# Antibody substitutions against a nuclease

The target is a nuclease, or possibly one domain of it: MTEAKYQSELIKKLRLLFPDCVILKNDPGYLQGVPDLVIFNGDRYAFLEVKASETSPTRPNQVYYVELFNKMSFADFIHPSNEEEVLSALRRALCGI

The starting antibody Fv, numbered sequentially along each chain: VH: EVQLVESGGGLVQPGGSLRLSCAASGFTLSSYDMHWVRQAPGKGLEWVASILTSRGVISYADSVKGRFTISADTSKNTAYLQMNSLRAEDTAVYYCARTDFLVIAYWGQGTLVTVSS VL: DIQMTQSPSSLSASVGDRVTITCRASQSVGYFVAWYQQKPGKAPKLLIYSAIVRQSGVPSRFSGSRSGTDFTLTISSLQPEDFATYYCQQGLSDPLTFGQGTKVEIK

Backbone model:
């Protein structure tokens, strides 16, 4: 499965879990390495960097931004093999629990 | 195929201890929220505890805090519920359960714990 | 803690009837409500998650809906195998909580 296809399917899943959320795809051309997705649920937010697999390479600037945004709220890399774990943490962040 | 098999239930006197096991197969236990849910005979469902081992997140129902401890051994793909200071009201079938898509979706068949003199 | 108040506690219905079971959350839970079916001596079975989404393999006669903190499970045409106890459950925050249950009996 390609990263783009996985991202598209993930966005559909996020809308089922958080029907009132707003999901933005970040522009890679402006701030390189920023996570692919930002999710808003009311006054809460989180970031996801989407990867096709656990073994997909991460770039140093992607690691930097994931770490930076994780200090502000929740941010992580997400791929098919850690999806449930990451979604569990995402729910806690987006719902204040 | 996802499977959950509880064991360790039995008859125990009030004030006693018992350890329940939940052997998981078909998935990696540490990647999912695992739950214990109990049901007293003829009564409804009551959530007891949860653990997400990969993130170190643990929570308990107020009725069991300080008496029960949820844990997991990832090398054995097994979750545990250590139950201390047992009371008659802890008598129930105890289910181990796993989430799918952030909802409890897979249940074991349960193990009966009877707390009686 | 979030309480789930389920009603009715029991009902009697005939095959073919439309059955409605309701749950009210004591505070906002978003869409994090699930519905379970339980038959005697068996573990609960997931029917509906995210308040409105039918689990794979669940017949289309089962549906869920949400209006604010009010949640409804509907069986559009009751079948003989649907006589069971049904539970709602909020899955938003710990402690996770279940409704008291609704026993659906044959009339």
């Amino acid at each position: 499965m390609t990263e783009a296809k996985y991202q598209s399917e993930l966005i559909k899943k996020l809308r089922l879990l958080f029907p009132d959320c707003v999901i933005l795809k970040n522009d890679p051309g402006y701030l390189q390495g920023v996570p692919d997705l930002v999710i808003f649920n009311g006054d809460r937010y989180a970031f996801l960097e989407v990867k096709a697999s656990e073994t997909s390479p991460t770039r140093p600037n992607q690691v930097y931004y994931v770490e930076l945004f994780n200090k502000m709220s929740f941010a992580d890399f997400i791929h098919p093999s850690n999806e449930e774990e990451v979604l569990s943490a995402l729910r806690r962040a987006l719902c204040g629990i | 195929e996802v499977q959950l098999v509880e064991s360790g239930g039995g008859l125990v006197q009030p004030g006693g201890s018992l350890r329940l096991s939940c052997a998981a197969s078909g998935f990696t236990l540490s990647s999912y929220d695992m739950h214990w849910v109990r049901q007293a005979p003829g009564k409804g469902l009551e959530w007891v505890a949860s653990i997400l081992t990969s993130r170190g997140v643990i929570s308990y129902a107020d009725s069991v805090k300080g008496r029960f401890t949820i844990s997991a051994d990832t090398s054995k793909n097994t979750a545990y519920l250590q139950m201390n200071s047992l009371r008659a009201e802890d008598t129930a079938v105890y289910y181990c359960a796993r989430t799918d898509f952030l909802v409890i979706a897979y249940w074991g068949q349960g193990t009966l714990v009877t707390v009686s003199s | 803690d979030i309480q789930m108040t389920q009603s009715p506690s029991s009902l009697s219905a005939s095959v073919g009837d439309r059955v409605t079971i309701t749950c009210r959350a004591s505070q906002s839970v978003g869409y994090f409500v699930a519905w379970y079916q339980q038959k005697p001596g068996k573990a609960p079975k997931l029917l509906i998650y995210s308040a409105i989404v039918r689990q794979s393999g669940v017949p289309s006669r089962f549906s869920g809906s949400r209006s604010g903190t009010d949640f409804t499970l509907t069986i559009s045409s009751l079948q003989p195998e649907d006589f069971a106890t049904y539970y709602c459950q909020q899955g938003l925050s710990d402690p996770l909580t279940f409704g008291q249950g609704t026993k659906v009996e044959i009339k």

All structures and binding outcomes here come from computation, not measurement.

## 1. What do heavy F101W and L102V do in CDR-H3?

The mutant ranks lower than the starting design, our first reference. Heavy F101 lies against target K13, L16, L17 and L87, whereas tryptophan packs only against K13. Valine at heavy 102 keeps target L87 and R91 but loses L17, S88 and a backbone hydrogen bond to E84. Poorer coverage of this hydrophobic patch is the likely cost.

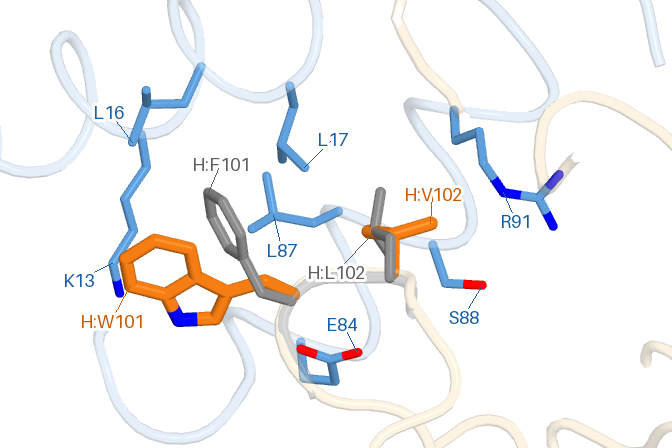
Heavy F101W and L102V near target K13, L17 and L87, with old side chains gray, new ones orange and target residues blue. Throughout, dashed lines are the polar contacts of just the one model drawn; the text follows the consensus of the predictions, so the two can differ.

## 2. What about heavy L102A with light S93E?

This pair scores far below the reference, and no reliable pose emerges. Alanine lacks the reach of the leucine that meets target L17 and L87. In CDR-L3, glutamate puts a charge where serine touched the nonpolar target I97. Either could be responsible.

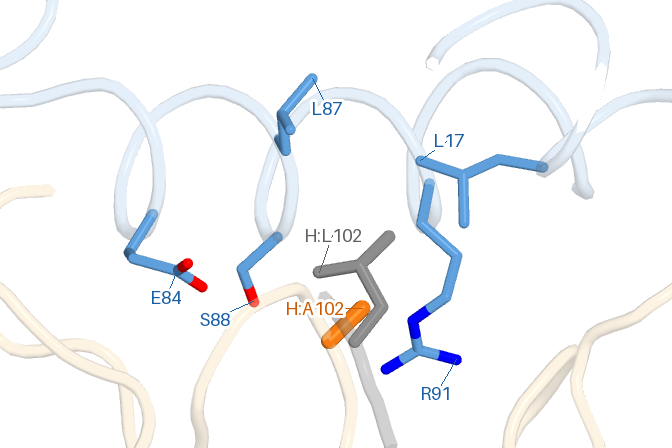
Heavy L102A with target L17, L87 and R91.

## 3. How do heavy R55I and light F32I fare?

Predicted binding is much weaker, and the pose is uncertain. Heavy R55, in CDR-H2, forms salt bridges with target D76 and E85, which isoleucine cannot do. Light F32, in CDR-L1, rests against target F18, R91 and C95, so that packing is also at risk.

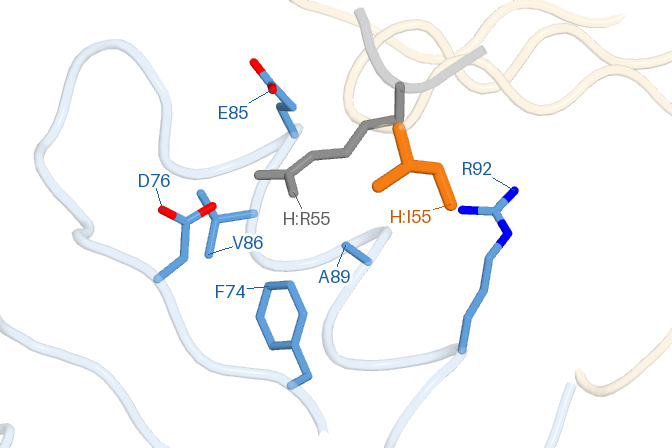
Heavy R55I, laid onto the earlier design's pose, near target D76 and E85.

## 4. Is there room in CDR-H3 for heavy T99W and D100E?

The mutant is inferior by the score and cannot be placed with confidence. A bulky indole replaces the threonine that hydrogen-bonds to target E84, while heavy 100 stays negative beside that same acid. Crowding is plausible, but without a pose it remains a guess.

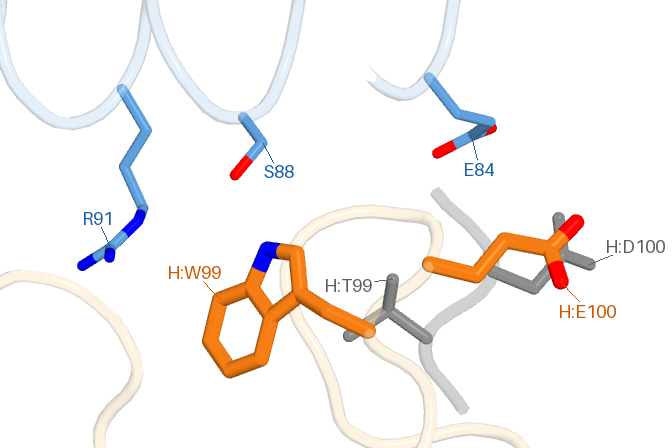
Heavy T99W and D100E near target E84, S88 and R91.

## 5. What follows from heavy S31K and light F32L?

The mutant is predicted to bind more tightly and becomes the reference. Its pose shifts: light L32 meets target L17 in place of F18, R91 and C95, and heavy S50 gains a hydrogen bond to target R92. Heavy T99 and L102 lose their bonds to target E84. The CDR-H1 lysine only grazes target E85, though its charge may suit that acidic area. Neither substitution can be credited alone.

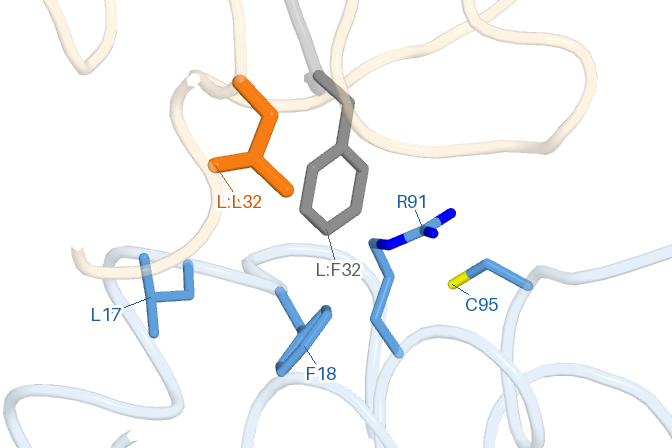
Light F32L among target L17, F18, R91 and C95.

## 6. What happens when heavy F101L and light Y31A remove aromatic rings?

The pair ranks higher, and both are carried forward. In the shifted pose, heavy F101 offers just a backbone hydrogen bond to target E84; leucine keeps it and adds packing against K13. Light Y31 hardly reaches target L16, whereas alanine settles against P19. Smaller side chains may fit this pose more closely.

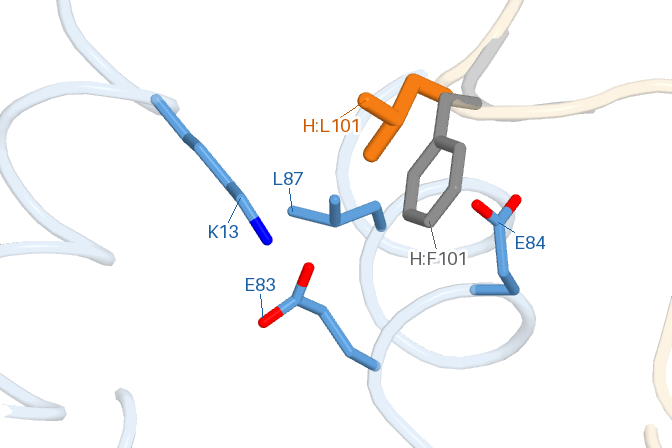
Heavy F101L with target K13, E84 and L87.

## 7. Where do heavy R55T and light G30L lead?

They are expected to hurt badly. Threonine gives up the salt bridges to target D76 and E85 and finds no lasting contact, and neighbouring heavy S54 loses its bond to E85. Light 30, in CDR-L1, stays marginal with either residue. As with isoleucine, losing the charge at heavy 55 is the likelier cause.

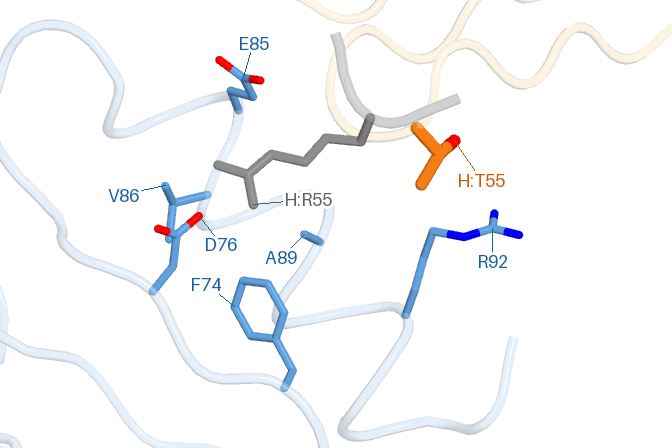
Heavy R55T near target D76 and E85.

## 8. What is the effect of heavy L102N and light L96G?

The mutant falls far below the reference in score. Asparagine hydrogen-bonds to target R91 but abandons L17, F18 and L87, and glycine removes a faint CDR-L3 contact with R91. A polar bond seems poor compensation for buried hydrophobic surface, in keeping with the valine and alanine results.

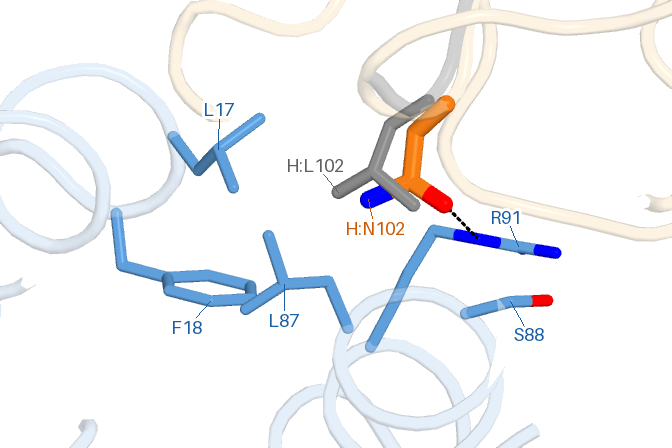
Heavy L102N with target L17, F18, L87 and R91.

## 9. What do heavy K31R and light S93V bring?

This mutant is superior by the score and takes over as the reference. Arginine forms salt bridges with target E54 and E85, where lysine had only glancing contacts. Valine gives light 93 a nonpolar surface that packs against target C95. Either change could contribute.

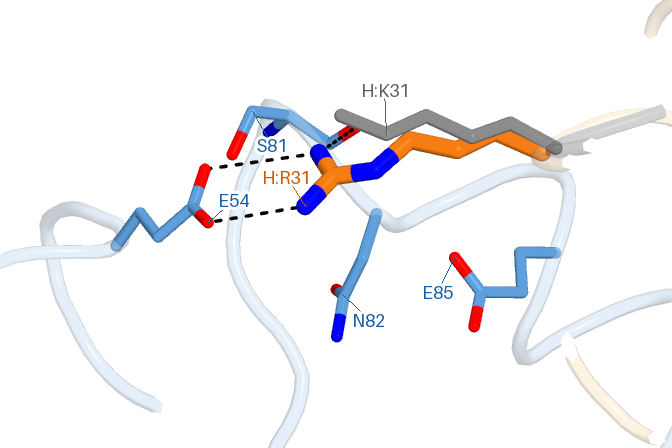
Heavy K31R near target E54, S81 and E85.

## 10. Can CDR-H2 take heavy S50G and R55K?

The mutant is predicted to bind more weakly. Lysine keeps the salt bridge to target D76 but not the one to E85, and glycine drops a slight contact with target R92. Arginine's broad guanidinium group may be better able to span both acids.

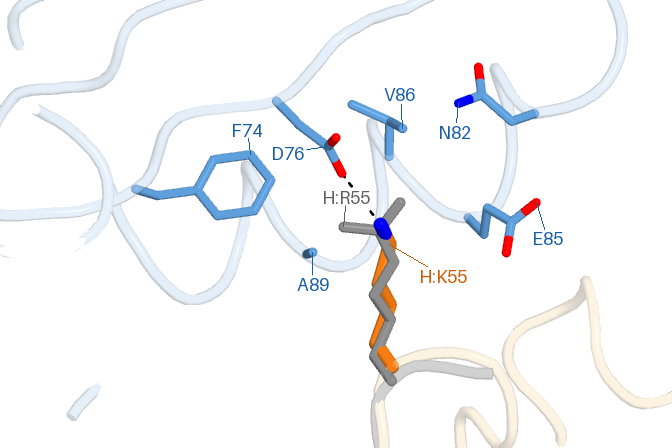
Heavy R55K with target D76, E85 and A89.

## 11. What if heavy T99E and D100E put two glutamates in CDR-H3?

The score is about level, so the reference stays. Heavy 99 loses its hydrogen bond to target E84, and heavy 100 remains a like charge beside that acid. The bond appears dispensable. Since D100E is tolerated here, tryptophan becomes the stronger suspect in mutant 4, although the background differs.

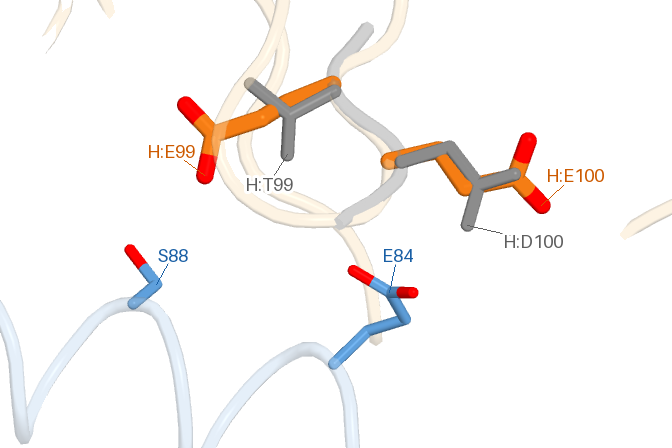
Heavy T99E and D100E near target E84 and S88.

## 12. How does heavy R31K, a return to lysine, do with light L92A?

It scores above the reference and replaces it. Lysine trades the salt bridges to target E54 and E85 for a hydrogen bond to the backbone of target S81. In CDR-L3, alanine keeps target C95 but loses F18 and a backbone bond to R91. These contacts do not readily explain the gain.

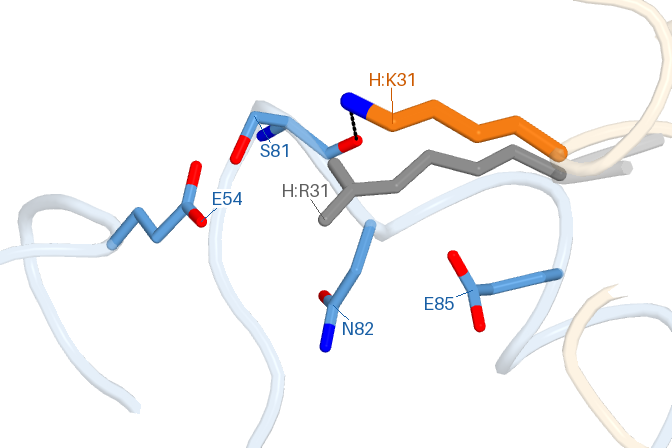
Heavy R31K near target E54, S81 and E85.

## 13. What comes of heavy L52Y and light S50N?

The pair ranks lower. In CDR-H2, leucine packs against target E85, whereas tyrosine engages R91 and R92. Meanwhile heavy D33 loses its salt bridge to target R92, and heavy S54 its hydrogen bond to E85. The CDR-L2 asparagine gains packing against target L17. The large ring may unsettle its neighbours, but it is not tested alone.

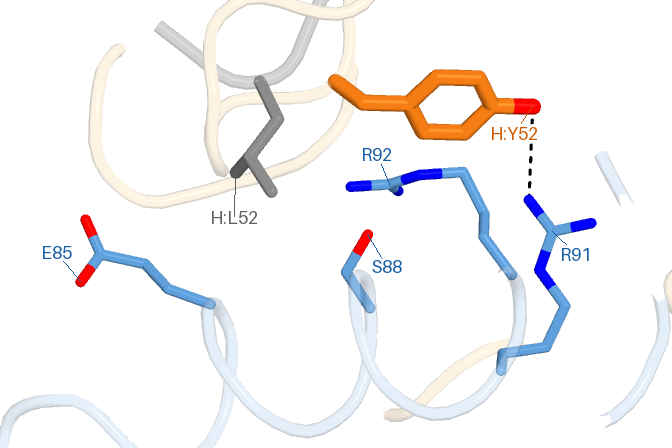
Heavy L52Y among target E85, R91 and R92.

## 14. What changes with heavy D33A and D100E?

Predicted binding hardly moves, and neither substitution is kept. In CDR-H1, alanine gives up a hydrogen bond to target S88 and a salt bridge to R92, while heavy 100 still faces target E84. Those bonds may do little more than repay the cost of stripping water from the aspartate.

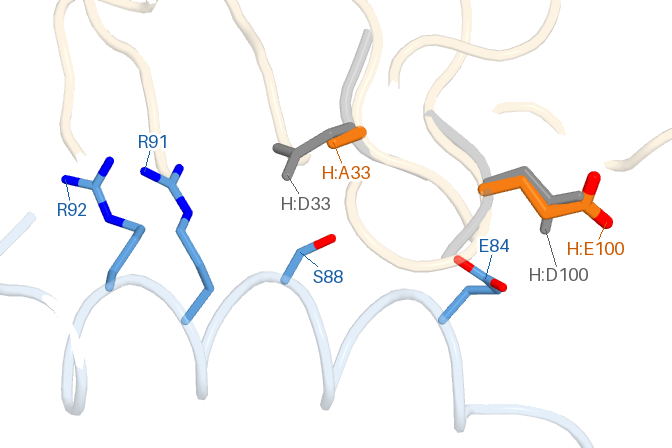
Heavy D33A and D100E near target E84, S88 and R92.

## 15. And if heavy D33A comes with light L96F?

Again the mutant ranks about even, leaving the reference in place. The same aspartate bonds disappear, but heavy S59 picks up target R92, and phenylalanine packs against target R91, which leucine only brushed. Gains and losses may cancel, or all may be small.

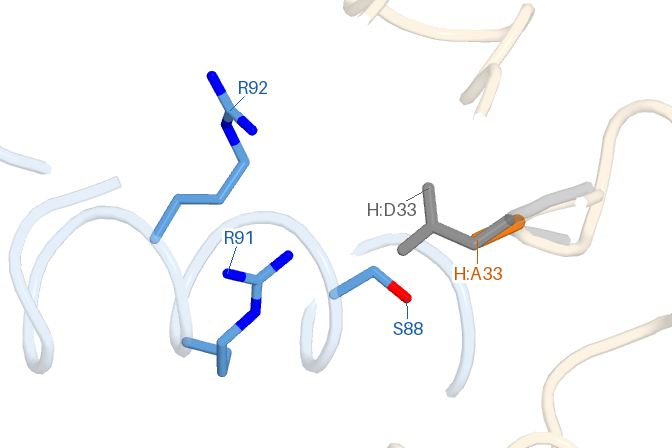
Heavy D33A with target S88, R91 and R92.

## 16. How do heavy Y32F and S54E compare with the reference?

They score much the same and are not adopted. In CDR-H1, phenylalanine packs against target E84 as tyrosine does, so the hydroxyl seems unnecessary. Glutamate at heavy 54 exchanges a hydrogen bond to target E85 for packing and a nearby like charge. New contacts from heavy R55 to target F74 and A89 may offset that.

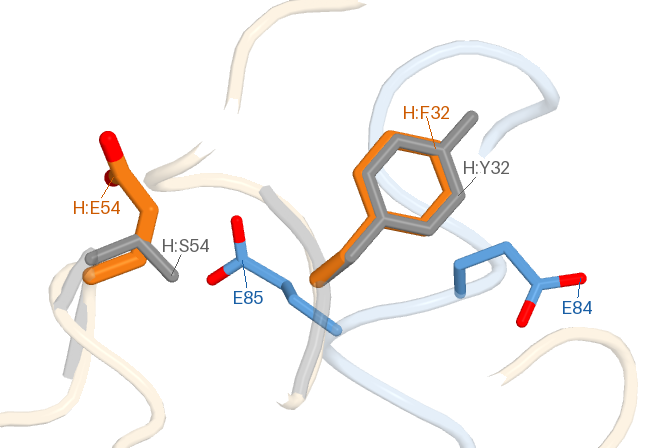
Heavy S54E and Y32F beside target E84 and E85.

## 17. Do heavy T99E and D100E behave differently in this background?

Once more there is no clear change in rank, and the reference holds. Heavy T99 scarcely touches target E84 here, and glutamate in its place forms a salt bridge with target R91. Heavy 100 still sits near target E84. A new salt bridge need not improve predicted binding.

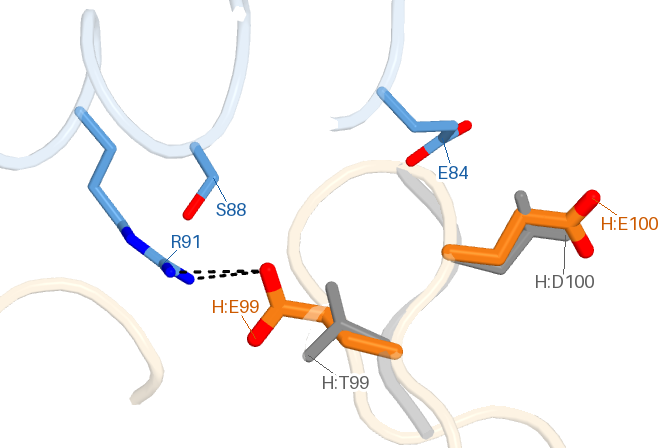
Heavy T99E and D100E near target E84, S88 and R91.

## 18. What results from heavy D33Y and light G91E?

The mutant is predicted to bind far more weakly. Tyrosine replaces the bonds to target S88 and R92 with packing against E84 and S88. The CDR-L3 glutamate bonds to target R91 only through backbone. Heavy L102 loses target F18, and light A92 loses C95. Because alanine is tolerated at heavy 33, added bulk at either site is a likelier cause than the missing aspartate.

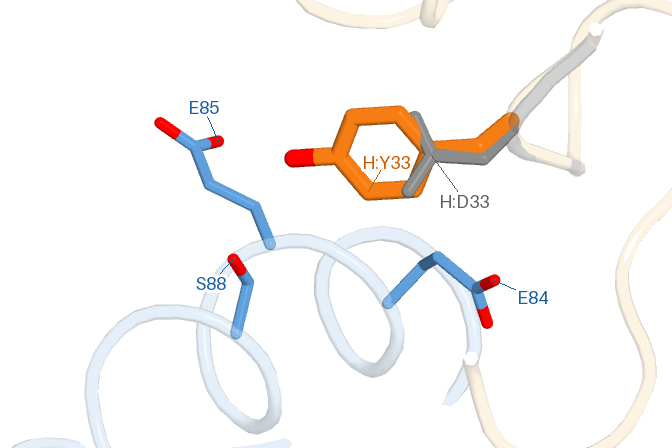
Heavy D33Y near target E84, E85 and S88, with the old binder laid onto the new pose.

## What does this target want from a binder?

The best design is mutant 12: VH: EVQLVESGGGLVQPGGSLRLSCAASGFTLSKYDMHWVRQAPGKGLEWVASILTSRGVISYADSVKGRFTISADTSKNTAYLQMNSLRAEDTAVYYCARTDLLVIAYWGQGTLVTVSS VL: DIQMTQSPSSLSASVGDRVTITCRASQSVGALVAWYQQKPGKAPKLLIYSAIVRQSGVPSRFSGSRSGTDFTLTISSLQPEDFATYYCQQGAVDPLTFGQGTKVEIK

It carries heavy S31K and F101L with light Y31A, F32L, L92A and S93V. It ranks far above the start, with a confidently predicted interface.

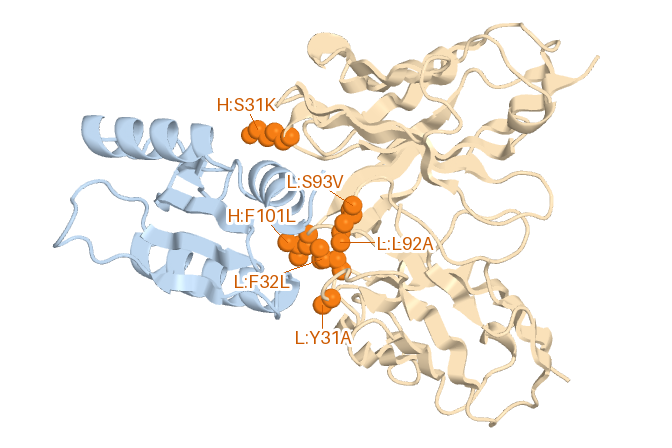
The whole final complex, with the target pale blue, the binder pale orange and side chains that differ from the start as orange spheres.

Substitutions came in pairs, so preferences at single positions are inferences. The predictions most consistently favor leucine at heavy 102, covering target L17, F18, L87 and R91, and arginine at heavy 55, bridging target D76 and E85. Every mutant that replaces either ranks lower.

Around these anchors, they favor a positive side chain at heavy 31 near target S81 and E85, and leucine at heavy 101 against target K13. The light chain does well with modest nonpolar residues: leucine at 32, alanine at 31 against target P19, and alanine and valine at 92 and 93 against target C95. The final model also has salt bridges from light D94 to target R91 and R92, and from light framework R66 to target D20, though neither position was varied.

Heavy 32, 33, 54, 99 and 100 accept some changes without predicted gain. The predictions argue against a smaller or polar residue at heavy 102, an uncharged one at heavy 55, large rings at heavy 33, 52 or 99, and possibly glutamate at light 91.